# A nanobody against ribosomal-protein-alanine N-acetyltransferase

The surface this nanobody covers is a helix and the neighboring loops of a Bacillota protein annotated as ribosomal-protein-alanine N-acetyltransferase. It offers a mixture of nonpolar and charged side chains.

Target sequence: MRKSENSKLTQIICNACGRELKVEKEIIREGYFTADVRFGYFSRKDGMRHAFDLCEDCYDSWIGRFVIPVEEVPETELL

Starting nanobody: QVQLQESGGGLVQAGGSLRLSCAASGSISSIALMTWYRQAPGKQREWVATMSSKGRLHYASSVEGRFTLSRDNAKNTVYLQMNSLKPEDTAVYYCNLFDIFSSYWGQGTQVTVSS

All structures and effects on binding here are computed, and none has been tested by experiment. Residues are numbered sequentially along each chain, not by an antibody scheme. Each step makes replacements in the binder and is compared with the reference, the best design so far.

## CDR3 and the target helix

Problem: Are F98L and I100L, both in CDR3, expected to increase affinity?

Solution: No; a decrease is expected. Phe98 and Ile100 both lie against target Ala16, and they touch target Cys58 and Trp62 respectively. The leucine variant cannot be placed reliably, which suggests that nonpolar character alone is not enough here.

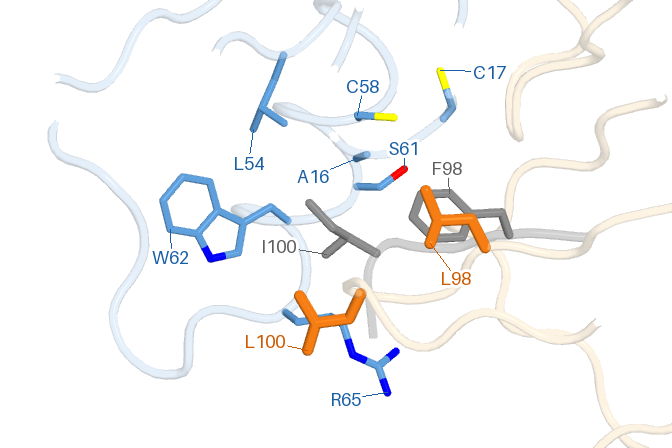
F98L and I100L near target Ala16, Cys58 and Trp62, with old side chains gray, new ones orange and target residues blue. In every panel, a dashed line is a polar contact in that particular model; only those that persist from model to model count as bonds in the text.

Problem: How does a variant with F101Y and S102D in CDR3 bind?

Solution: It is predicted to bind more tightly, and becomes the reference. Tyr101 keeps the phenylalanine's contacts with target Trp62 and Arg65 and adds a hydrogen bond to the Trp62 backbone. Ser102 has no steady partner, whereas Asp102 forms a salt bridge with Arg65. Either addition could outweigh the loosening of binder Ser52 from target Asp57.

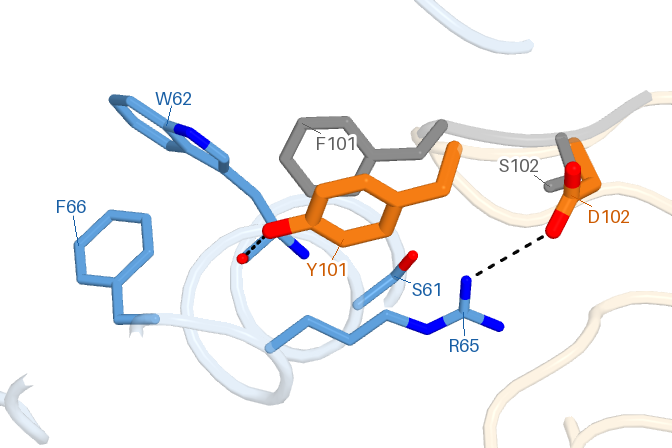
F101Y and S102D beside target Trp62 and Arg65.

Problem: With L33K in CDR1, plus F98D and I100Y, would the binder hold on more firmly?

Solution: No, far less firmly in the prediction, with no dependable pose. Leu33 and Phe98 share target Cys17, while Ile100 touches target Cys58 and Trp62. Bringing charges and a hydroxyl into these contacts may cost favorable interactions with water.

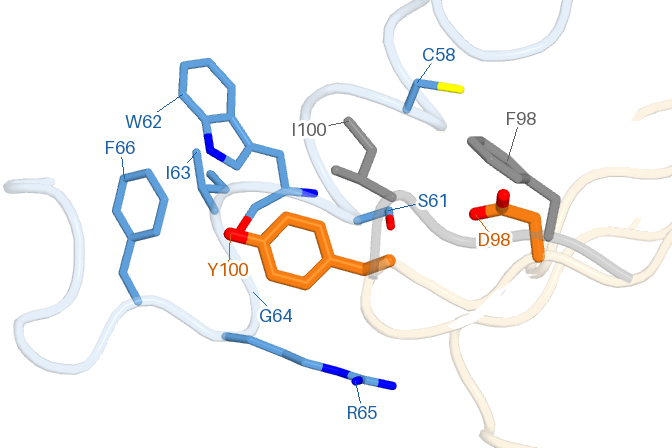
I100Y and F98D, laid onto the reference pose, near target Cys58, Ser61 and Trp62.

Problem: Are I31D and L33M in CDR1, together with I100F, expected to raise affinity?

Solution: Yes, an increase is expected, and all three carry forward. Phe100 spans target Ala16, Leu54, Cys58, Ser61 and Trp62, so its ring plausibly fills this nonpolar patch better than isoleucine. Met33 keeps target Asp57 and trades Cys17 for Cys58, while Asp31 only grazes the Ser61 that Ile31 rests against. Binder Ser29 gains a hydrogen bond to target Arg65 as Asp102 loses its salt bridge.

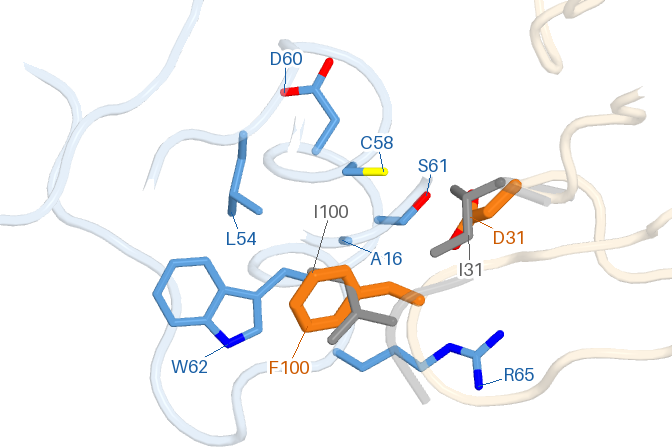
I100F and I31D with target Ala16, Leu54, Ser61 and Trp62.

## CDR2 and the CDR3 side chains

Problem: How does binding compare after R56I in CDR2, with F98M and D102A?

Solution: It is predicted to be far weaker, and the pose becomes uncertain. Isoleucine cannot reproduce the salt bridge from Arg56 to target Asp57. Phe98's ring also disappears from target Ala16, Cys17 and Cys58, as does Asp102's charge near target Arg65. The effects cannot be separated.

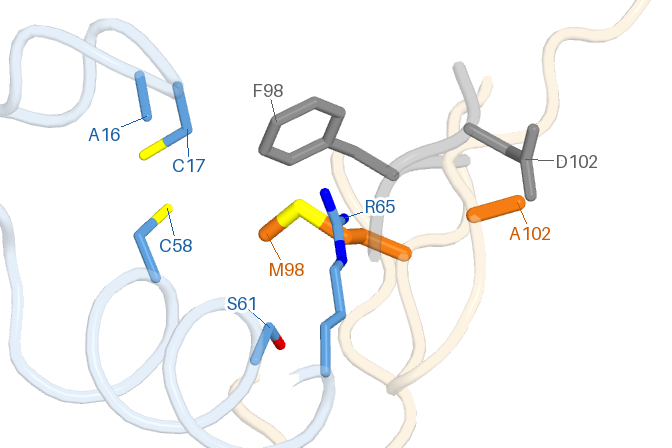
F98M and D102A near target Ala16, Cys17, Cys58 and Arg65.

Problem: Would T50D in CDR2, with F100Y and Y101D, give a firmer hold?

Solution: No, the modeled hold is far weaker, without a settled pose. Thr50 only brushes target Arg19, but both rings have substantial contacts. Tyr100 would bring a hydroxyl into the nonpolar patch, and Asp101 offers no ring to target Trp62; either could explain the loss.

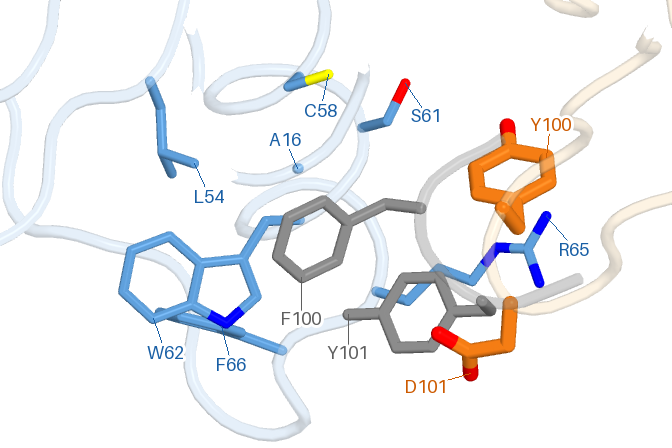
F100Y and Y101D, laid onto the reference pose, near target Leu54, Trp62 and Arg65.

Problem: Are S52T in CDR2, D99S in CDR3 and Y101E expected to increase affinity?

Solution: No; a large decrease is expected. Thr52 sits closer against target Asp57, but Ser99 reduces a salt bridge with target Arg65 to a hydrogen bond. Glu101 forms its own bridge to Arg65 while giving up both the packing and the hydrogen bond with target Trp62. The new charge pair apparently cannot repay these losses.

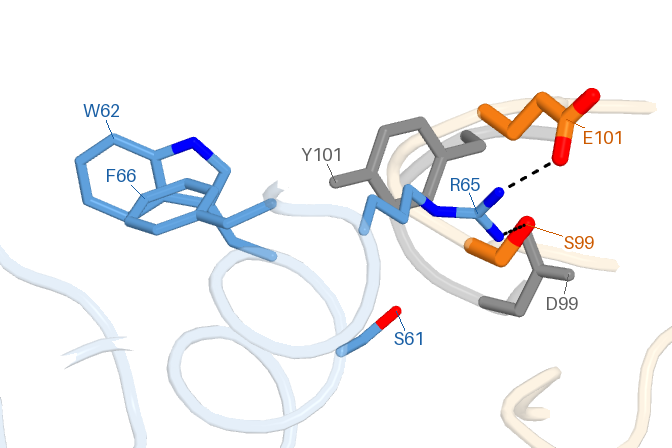
Y101E and D99S beside target Trp62 and Arg65.

Problem: How does a variant with S52Q and H58R in CDR2, plus F100I, bind?

Solution: It is predicted to bind far more weakly and has no trustworthy pose. His58 rests against target Arg19 and hydrogen-bonds to it, so an arginine there might be repelled. Gln52 adds bulk beside target Asp57, and Ile100 removes the ring from the nonpolar patch.

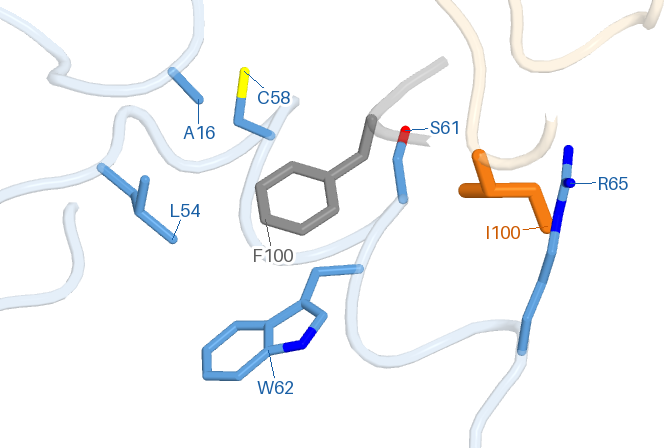
F100I, laid onto the reference pose, among target Ala16, Leu54, Cys58 and Trp62.

Problem: Would restoring two starting residues, through F100I and Y101F, make the hold firmer?

Solution: No, it is modeled as less firm. Ile100 falls short of target Leu54, and Phe101 still meets target Trp62 and Arg65 but lacks the hydrogen bond. Binder Asp99 gains a backbone hydrogen bond to target Ser61, seemingly too little to compensate.

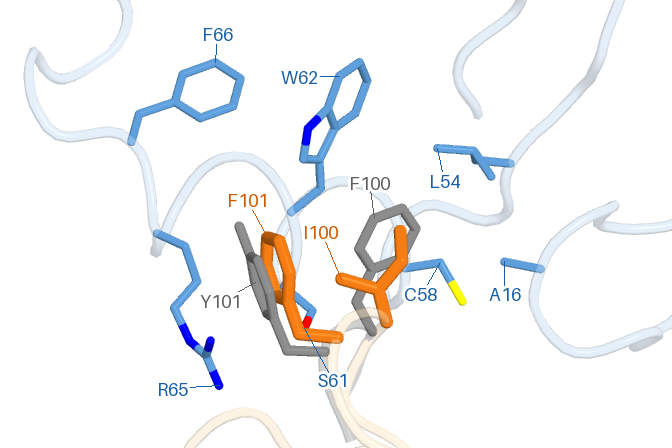
F100I and Y101F with target Leu54, Trp62 and Arg65.

## CDR1 and its neighbors

Problem: Are S29W and M34R, both in CDR1, expected to increase affinity?

Solution: No; essentially no change is expected, and the reference stays. Trp29 gives up serine's hydrogen bond to target Arg65, and neither methionine nor arginine at 34 steadily touches the target. Binder Asp102 regains its bridge to Arg65 while Arg56 loses its bridge to target Asp57, changes that may cancel.

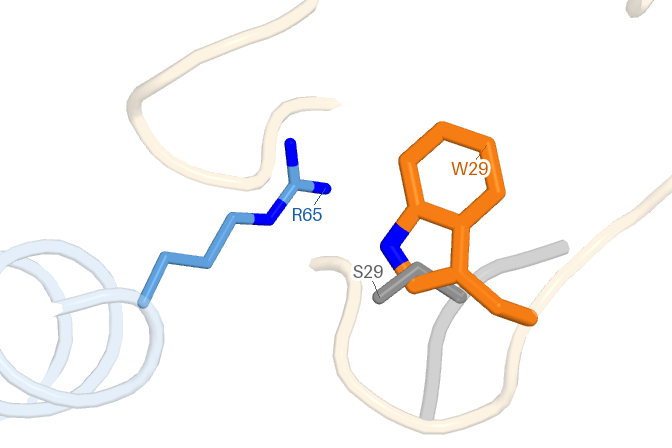
S29W near target Arg65.

Problem: How does the M33L and Y101V variant compare with the reference?

Solution: Its predicted binding is far weaker. Leu33 keeps target Asp57 but loses Cys58. Val101 touches only target Arg65, abandoning Trp62, and binder Phe100 slips off target Ser61. A new hydrogen bond from binder His58 to Asp57 does not rescue it; the missing ring is a likely cause.

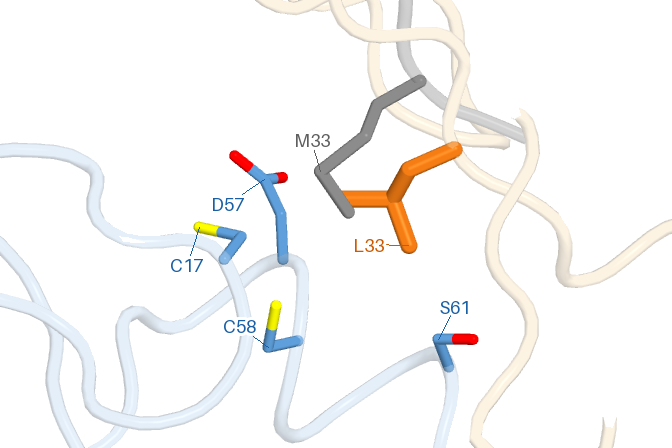
M33L near target Cys17, Asp57 and Cys58.

Problem: Would S29W paired with F98H hold the target more firmly?

Solution: Yes, more firmly in the model, and this becomes the reference. The replaced residues' own contacts do not explain it: Trp29 has no steady partner, and His98 only skims target Cys17, where phenylalanine also covers Ala16 and Cys58. CDR3 may instead seat better, since Asp99 now touches target Ser61, Phe100 makes a backbone hydrogen bond to it, and Asp102 bridges to target Arg65. Binder Met33 loses target Cys58.

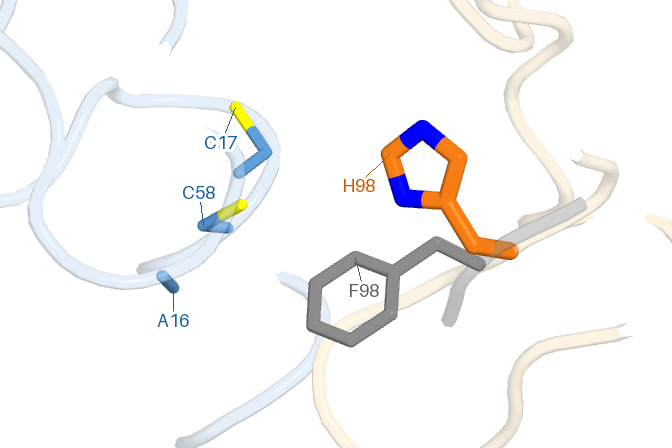
F98H beside target Ala16, Cys17 and Cys58.

Problem: Are M33R, H58Y and F100M expected to increase affinity?

Solution: No; a large decrease is expected, with no reliable pose. Arg33 could in principle pair with target Asp57, which Met33 touches. However, tyrosine may not reproduce His58's fit against target Arg19, and flexible methionine lacks the flat face that Phe100 presents to the nonpolar patch.

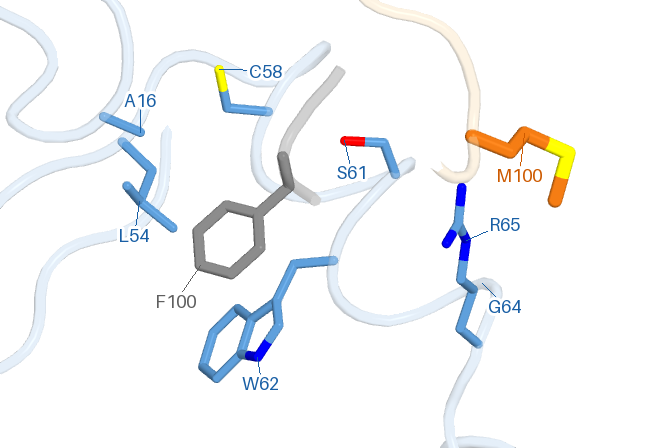
F100M, laid onto the reference pose, among target Ala16, Leu54, Cys58 and Trp62.

## Around target Arg19, Asp57 and Arg65

Problem: How does a variant carrying S52D and Y101D bind?

Solution: It is predicted to bind far more weakly. Asp52 puts a negative charge against target Asp57, which serine merely grazes. Asp101 leaves target Trp62 and bridges to Arg65, while binder Asp99 and Asp102 both lose their bridges to it. Repulsion and the lost contacts probably outweigh small gains at binder Thr50 and Ser53.

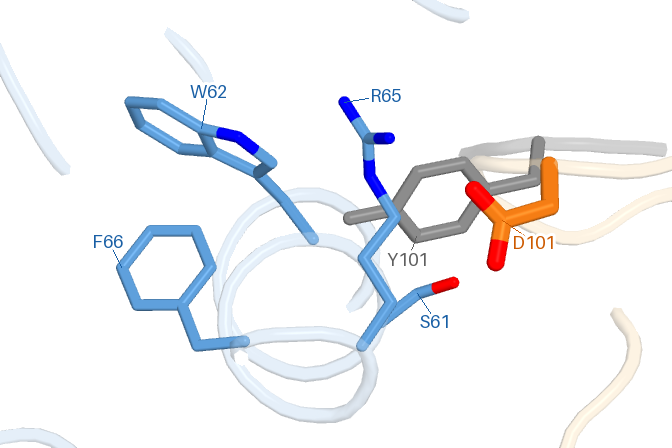
Y101D beside target Trp62 and Arg65.

Problem: Would the smaller residues of D99G and F100A give a firmer hold?

Solution: No, the predicted hold is far less firm, and the binder cannot be placed with confidence. Glycine removes Asp99's salt bridge to target Arg65 and may loosen the loop. Alanine would leave most of the patch between target Ala16 and Trp62 uncovered.

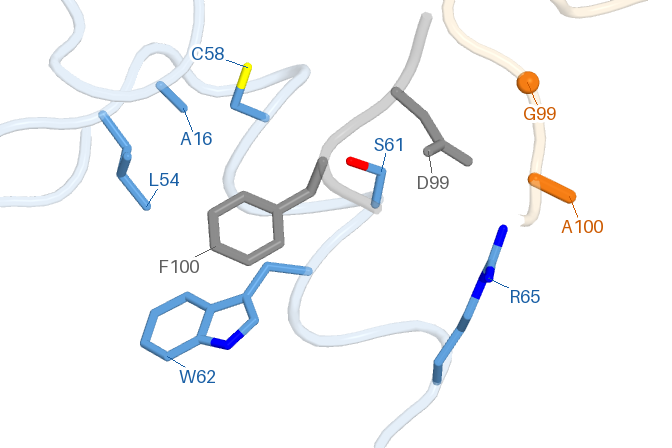
F100A and D99G, laid onto the reference pose, near target Leu54, Trp62 and Arg65.

Problem: Are S52N, H58W and Y101Q expected to raise affinity?

Solution: No; a large drop is expected, and the pose is unresolved. Asn52 and Trp58 add bulk where serine and histidine meet target Asp57 and Arg19, and may crowd them. Gln101 can form hydrogen bonds but has no ring to lay against target Trp62.

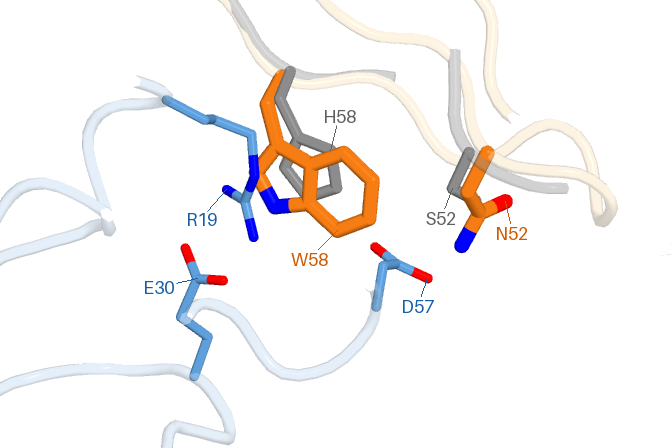
H58W and S52N, laid onto the reference pose, near target Arg19, Glu30 and Asp57.

Problem: How does the T50N and F100I variant bind?

Solution: It is predicted to bind more weakly. Asn50 makes fuller contact with target Arg19 than threonine does. Ile100 reaches target Leu54 this time, but loses Cys58 and the backbone hydrogen bond to Ser61, again suggesting that it covers the patch less completely than phenylalanine.

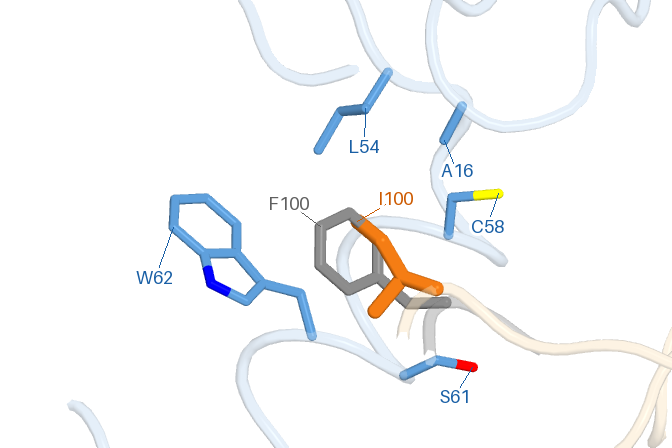
F100I among target Ala16, Leu54, Cys58, Ser61 and Trp62.

## The whole interface

The best design carries S29W, I31D, L33M, F98H, I100F, F101Y and S102D. It has a confidently modeled interface and is predicted to bind far better than the starting nanobody.

Final nanobody: QVQLQESGGGLVQAGGSLRLSCAASGSIWSDAMMTWYRQAPGKQREWVATMSSKGRLHYASSVEGRFTLSRDNAKNTVYLQMNSLKPEDTAVYYCNLHDFYDSYWGQGTQVTVSS

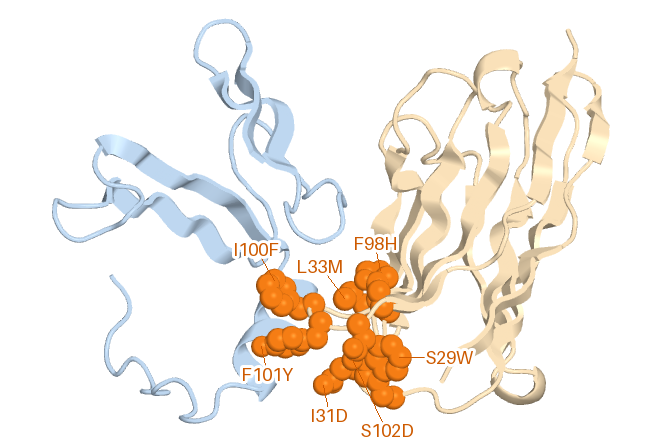
The final complex, with the target pale blue, the binder pale orange and side chains that differ from the start as orange spheres.

Because replacements come in groups, preferences at single positions are inferences. The predictions favor two rings in CDR3: phenylalanine at 100 over target Ala16, Leu54, Cys58, Ser61 and Trp62, and tyrosine at 101, lying against target Trp62 and Arg65 and hydrogen-bonding to the Trp62 backbone. Aspartates at 99 and 102 flank them and pair with Arg65. Histidine is accommodated at 98, while Trp29 and Asp31 have no clear direct role.

Outside CDR3, the favored design sets Met33 and Arg56 against target Asp57, and His58 against target Arg19. In the framework, which no step varies, Tyr37 hydrogen-bonds to the backbone of target Cys17, Trp47 covers target Gly18 to Glu20, and the binder's own Ser61 makes a backbone hydrogen bond to Glu20.

The predictions disfavor designs that shrink Phe100 or give it a hydroxyl, remove the charge at 99, enlarge His58, or put an acid next to target Asp57. They also disfavor giving up the ring at 101, even in exchange for a salt bridge.